Client: A phenylalanine ringed by binder side chains stands out at this site on an Rrf2 family transcriptional regulator from candidate division WOR_3 bacterium SM23_60.

The target is: MKLMTRSRYAIRALLELAKQPPGEVLSLSIIAKRQRIKPNYLEQILFRLRQANLIKGKKGPGGGFFLARDPKKIRLKDIFDSVGETTAPLQCLLGKADKYCARVTPCPMQECWHELKSELDLFFSKHTLNDMCSRKTTLKKE

The starting minibinder, 67 residues long, is: MNPEEILEEILKLHERQVKIGIKHIEKNGVSKEEAEEFFESKGEIFDFLLDIPDYSIKMFEEEEEED

Co-folded model of the target and the binder:
């Protein structure tokens, strides 16, 4: 099992939605098929994304999901927080170190992980879903 | 910013963080097992970071070319 599996699937699902023209939706089954995610697992991911107001659902015929925010307003940090994924070192980096890191004091590598966390937090806050989707403007240099 | 520029940033970030880890390992004289765990964990974080721009590049590049 890979580190940050929920976050990986969340990013892939959000990218699929970001590719759609404004106002168009994608169903759970289409996203699951394109990204090769088990539908039950993707359903859990989409539920969390909805709870975090990153996506919305549309009921009825032709229903599915769409982005709730402009991709420029969806930071990588927002995606991580929405799915609450935790592992030993990443728990420390996300400030949720209740099982693996918070009980090991004093740990010589704990100080190191805190230093790394600061840089990772800046990276995740700096970059957005929009940065991942397409070339913004400077790519139009023919 | 674009996925390729984000990839460059990820590579620089990883290189810097590995150097930080090495300095802490040397300074604190951590056990061989602790050092191995650090590099394994850092490697997993790096793999995760690399997947982000990789998915983006493949999804948009293939859509543009495969038709």
């Amino acid at each position: 099992m890979k580190l940050m599996t929920r976050s990986r699937y969340a990013i892939r699902a959000l990218l699929e939605l970001a590719k759609q023209p404004p106002g168009e939706v994608l169903s759970l089954s289409i996203i699951a098929k394109r990204q090769r995610i088990k539908p039950n697992y993707l359903e859990q991911i989409l539920f969390r994304l909805r709870q975090a107001n990153l996506i919305k659902g549309k009921k009825g015929p032709g229903g599915g999901f769409f982005l709730a925010r402009d991709p420029k307003k969806i930071r990588l940090k927002d995606i991580f927080d929405s799915v609450g994924e935790t592992t030993a070192p990443l728990q420390c980096l996300l400030g949720k170190a209740d099982k693996y890191c918070a009980r090991v004091t004093p740990c010589p590598m704990q100080e190191c992980w805190h230093e790394l966390k600061s840089e990772l937090d800046l990276f995740f806050s700096k970059h957005t879903l929009n940065d991942m989707c397409s070339r913004k403007t400077t790519l139009k240099k023919e | 910013m674009n996925p390729e520029e984000i990839l460059e940033e990820i590579l620089k970030l990883h290189e810097r963080q590995v150097k930080i880890g090495i300095k802490h390992i040397e300074k604190n004289g951590v056990s061989k097992e602790e050092a191995e765990e650090f590099f394994e964990s850092k490697g997993e974080i790096f793999d995760f970071l690399l997947d982000i721009p990789d998915y983006s590049i493949k999804m948009f590049e293939e859509e543009e070319e495969e038709d």

Consultant: That is target Phe123, which both binder helices touch. Nothing here comes from an assay; structures and effects on binding are all computed. Each variant is built on the best design so far, the parent sequence.

Client: Can you tell me whether Asn2Ser/Ile10Arg damages the interface?

Consultant: Yes, predicted binding suffers badly. Binder Asn2 only grazes the target, while Ile10 rests against target Phe123. The variant has no reliable pose. A charge beside that ring may be responsible, but the changes are not separated.

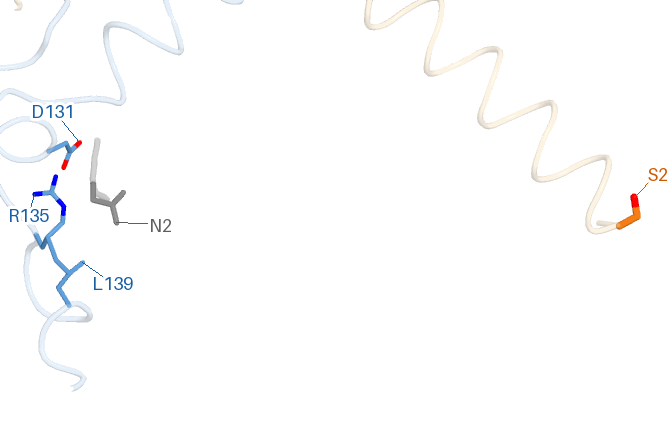
Asn2Ser overlaid on the parent pose, with the old side chain gray, the new one orange, and target Asp131, Arg135 and Leu139 blue. In every panel, a dashed line is a polar contact in that particular model; a bond that most other predictions lack is treated as absent in the text.

Client: Does Leu13Met gain or lose affinity?

Consultant: It gains predicted affinity and becomes the parent sequence. Both side chains reach from the first helix to target Glu119 and Phe123, so flexible methionine may simply fit better. Elsewhere, binder Phe46 picks up target Leu116 as binder Ile20 releases it.

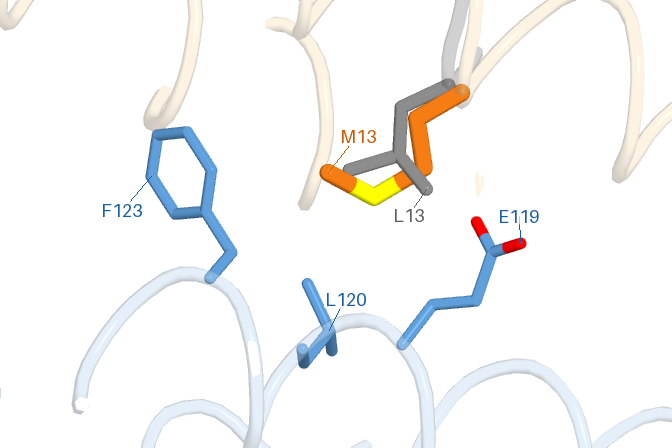
Leu13Met beside target Glu119, Leu120 and Phe123.

Client: What verdict would you give Ile20Arg?

Consultant: Very unfavourable; modelled binding drops sharply. Binder Ile20 lies against target Glu115, which might seem to invite a salt bridge, yet the variant cannot be placed confidently. A compact, nonpolar side chain apparently suits this spot better.

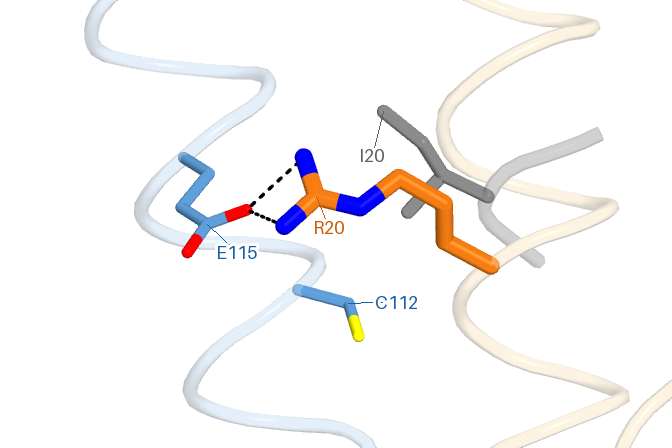
Ile20Arg near target Cys112 and Glu115.

Client: Does Tyr55Asp/Met59Phe harm the interface?

Consultant: Yes, binding is expected to suffer greatly. On the binder's second helix, Tyr55 lies along target Arg8 and Arg12, and Met59 meets target Leu15, Glu16 and Lys19. No dependable pose remains. Losing the tyrosine ring, adding a rigid one at 59, or both could explain it.

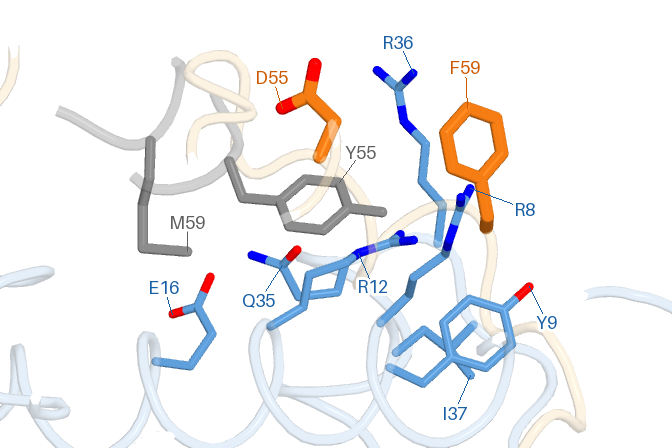
Tyr55Asp/Met59Phe overlaid on the parent pose, near target Arg8, Arg12 and Glu16.

Client: Is affinity gained or lost with Phe60Val?

Consultant: It loses affinity in the prediction. The binder's phenylalanine reaches target Cys133 and Arg135, whereas valine meets only target Ser134, and the binder's amino terminus also sheds contacts. Valine is probably too short to cover this stretch.

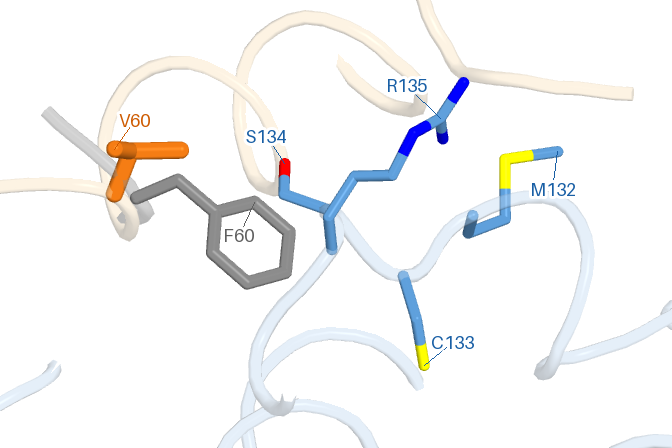
Phe60Val with target Cys133, Ser134 and Arg135.

Client: How would you judge Met13Ser?

Consultant: Strongly unfavourable; predicted binding falls steeply. Methionine covers target Glu119 and Phe123, and with serine no convincing pose emerges. Since leucine also serves here, the position seems to need nonpolar bulk.

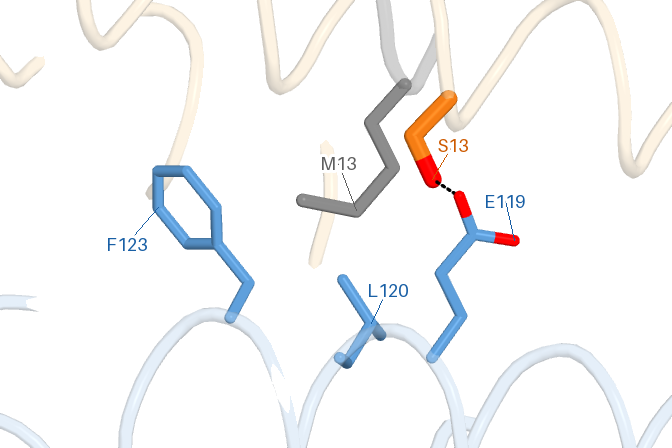
Met13Ser beside target Glu119, Leu120 and Phe123.

Client: Would Phe38His/Ser41Gln damage the interface?

Consultant: No, it is predicted to benefit binding, and both changes carry forward. Histidine keeps the phenylalanine's contacts with target Met109 and Trp113 but drops Cys112. Glutamine touches target Trp113, as serine does, and binder Ile45 shifts from target Leu120 to that tryptophan. A better fit around the indole is plausible, though neither change can be credited alone.

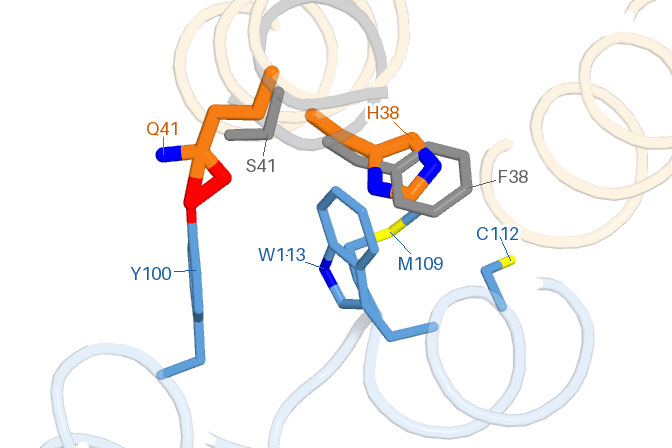
Phe38His/Ser41Gln with target Met109, Cys112 and Trp113.

Client: Explain whether Ile10Glu/Phe48Trp/Pro53Val gains or loses affinity.

Consultant: It loses a great deal of predicted affinity. In the parent sequence, Ile10 meets target Phe123, Phe48 nestles against target Met4, Ser7 and Arg8, and Pro53 skims target Met132. The variant's placement is uncertain. Charge at 10 is again a suspect, as is crowding by tryptophan.

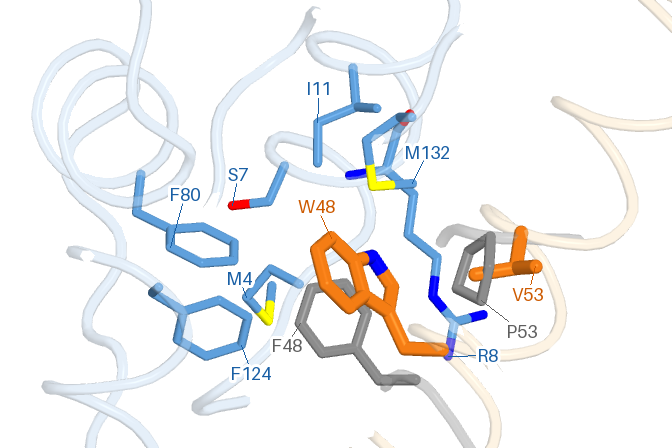
Phe48Trp/Pro53Val near target Met4, Ser7, Arg8 and Met132.

Client: What is your verdict on Pro3Ala/Ile52Glu?

Consultant: Unfavourable; computed binding goes far down. Both original residues touch target Met132, and binder Ile52 also meets target Ile11. No trustworthy pose survives. Burying a carboxylate among those greasy neighbours is probably costly, although losing the proline may contribute.

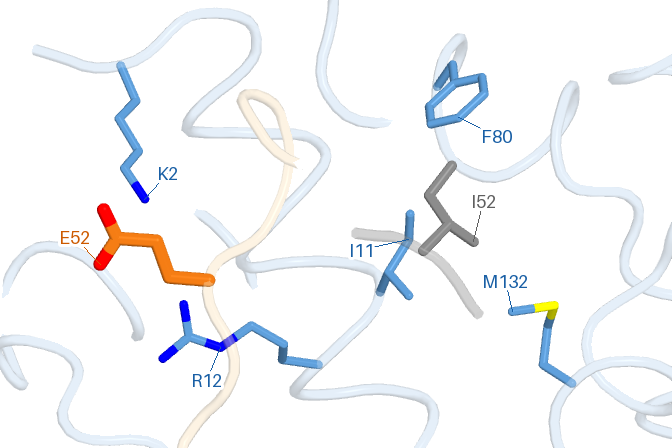
Ile52Glu overlaid on the parent pose, near target Ile11, Phe80 and Met132.

Client: Does Glu44Asp/Phe48Asn hurt the interface?

Consultant: Yes, modelled binding suffers severely. Binder Glu44 hardly reaches target Leu3, while binder Phe48 sits against target Met4, Ser7 and Arg8. The variant lacks a credible pose, and trading the ring for a small amide seems the likelier cause.

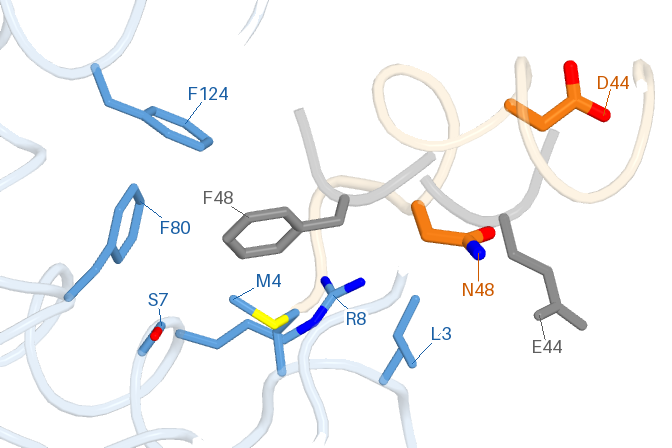
Glu44Asp/Phe48Asn overlaid on the parent pose, near target Leu3, Met4, Ser7 and Arg8.

Client: Does Arg16Ser/Asp51Thr raise or lower affinity?

Consultant: It lowers predicted affinity drastically. Binder Arg16 forms a salt bridge with target Glu119, and binder Asp51 with target Arg8. The neutral replacements can form neither, and no pose is assured. The pairs probably matter, but their separate worth is unknown.

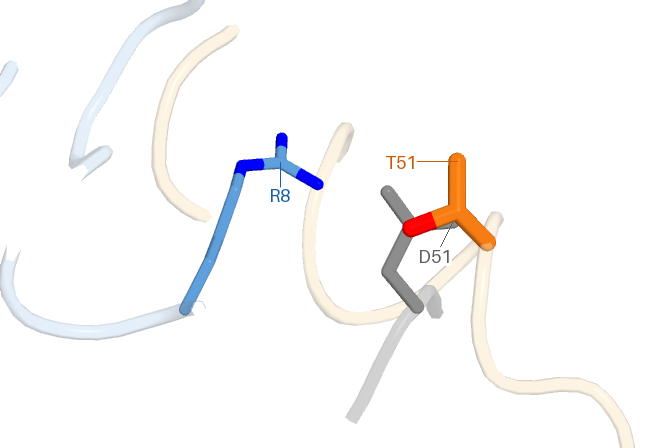
Asp51Thr overlaid on the parent pose, beside target Arg8.

Client: And your verdict on Tyr55Arg?

Consultant: Highly unfavourable; expected binding plunges. The tyrosine lies against target Arg8 and Arg12 and hydrogen-bonds to the former. With arginine, the binder finds no clear placement, plausibly because the ring is gone and like charges repel.

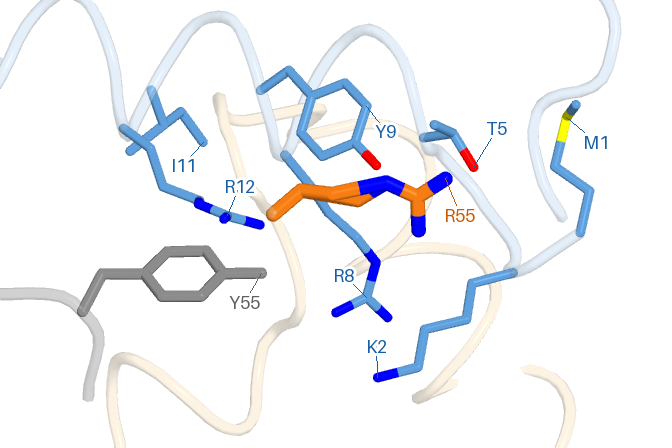
Tyr55Arg with target Arg8 and Arg12.

Client: Can you say whether Gln17His/Gly21Phe/Glu63Gln damages the interface?

Consultant: No, predicted binding improves, and all three join the parent sequence. Histidine keeps glutamine's contact with target Leu116 and hydrogen bond to Glu119, and adds target Glu115. Glycine scarcely reaches the target, whereas phenylalanine covers its Met109, Cys112 and Trp113. Binder position 63 gives up a salt bridge to target Lys19. Filling the space at 21 may outweigh that loss, but no variant isolates it.

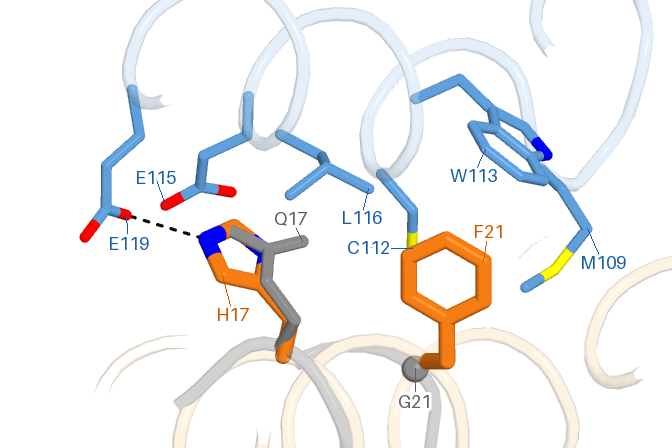
Gln17His/Gly21Phe with target Met109, Cys112, Trp113, Leu116 and Glu119.

Client: Does Ile52Met gain or lose affinity against the parent sequence?

Consultant: It loses affinity, by the prediction. Methionine keeps target Ile11 but exchanges target Met132 for Leu76. Being nonpolar is apparently not enough, and isoleucine's branched shape may fit better.

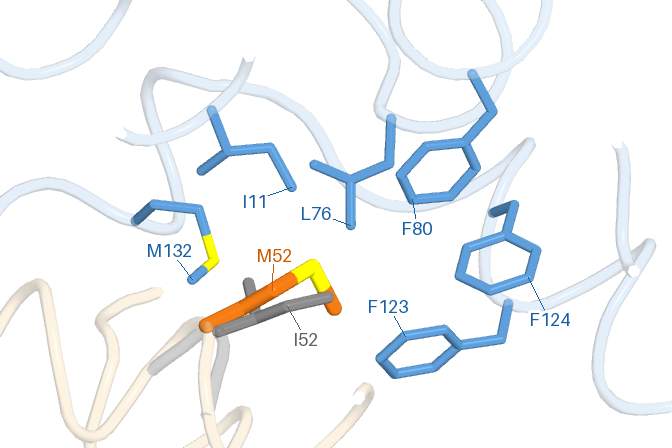
Ile52Met among target Ile11, Leu76 and Met132.

Client: How do you rate Val30Ile?

Consultant: Neutral; computed binding is about flat, so valine stays. Either residue in this binder loop touches target Pro108 and Met109, and the extra carbon seems to add little.

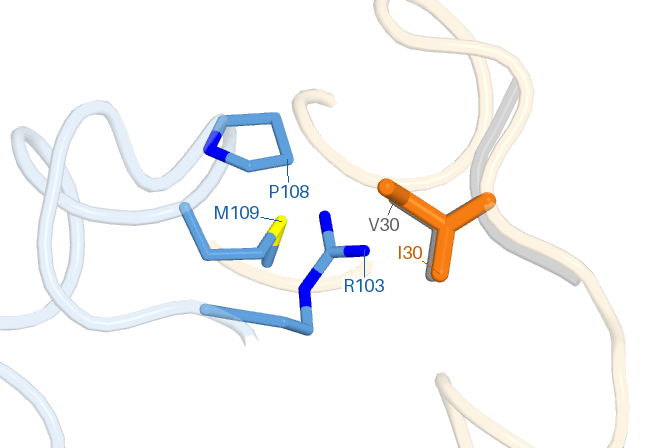
Val30Ile near target Arg103, Pro108 and Met109.

Client: Is Pro3Leu/Glu9Met/Phe48Ile damaging?

Consultant: Yes, predicted binding suffers heavily. Leucine loses proline's hold on target Met132. Binder Glu9 touches target Phe123, pairs with Lys126 and hydrogen-bonds to His127, whereas methionine merely brushes target Glu119. Isoleucine retains target Met4 but loses Ser7, Arg8 and Phe80. Each change removes contacts, so the blame may be shared.

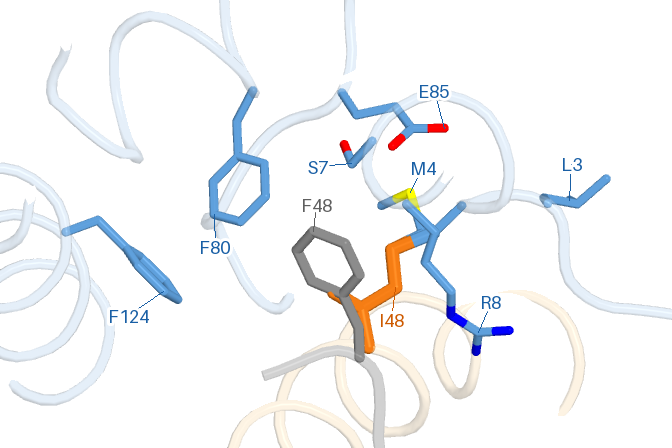
Phe48Ile with target Met4, Ser7, Arg8 and Phe80.

Client: Which design comes out best overall?

Consultant: The one carrying Leu13Met/Gln17His/Gly21Phe/Phe38His/Ser41Gln/Glu63Gln. It is predicted to bind far better than the start, with a confidently modelled interface.

Its sequence is: MNPEEILEEILKMHERHVKIFIKHIEKNGVSKEEAEEHFEQKGEIFDFLLDIPDYSIKMFEEQEEED

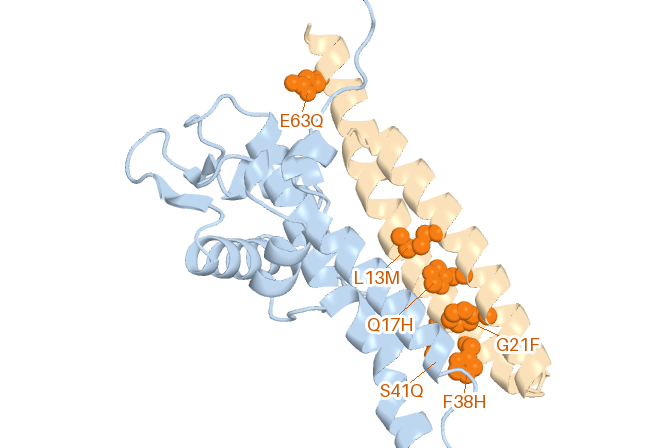
The final complex, with the target pale blue, the binder pale orange, and side chains that differ from the start as orange spheres.

Client: So what does this target want from a binder?

Consultant: On the first helix, the predictions favour nonpolar cover for target Phe123, from isoleucine at 10 and methionine at 13, and they prefer isoleucine to arginine at 20. Around target Met109, Trp113 and Leu116, they favour binder His17 with Phe21, and His38 with Gln41, though these are supported only in combination.

Farther along the second helix, they favour phenylalanine at 48 and 60, branched isoleucine at 52, and tyrosine at 55 against the target's arginines. They also lean towards keeping binder Glu9, Arg16 and Asp51 paired with target Lys126, Glu119 and Arg8, respectively.

The clearest things to avoid are serine at 13, arginine at 20 or 55, methionine at 52 and valine at 60. Charge at 10 or 52 and replacement of binder Phe48 also look unfavourable, although that evidence comes only from variants with several changes.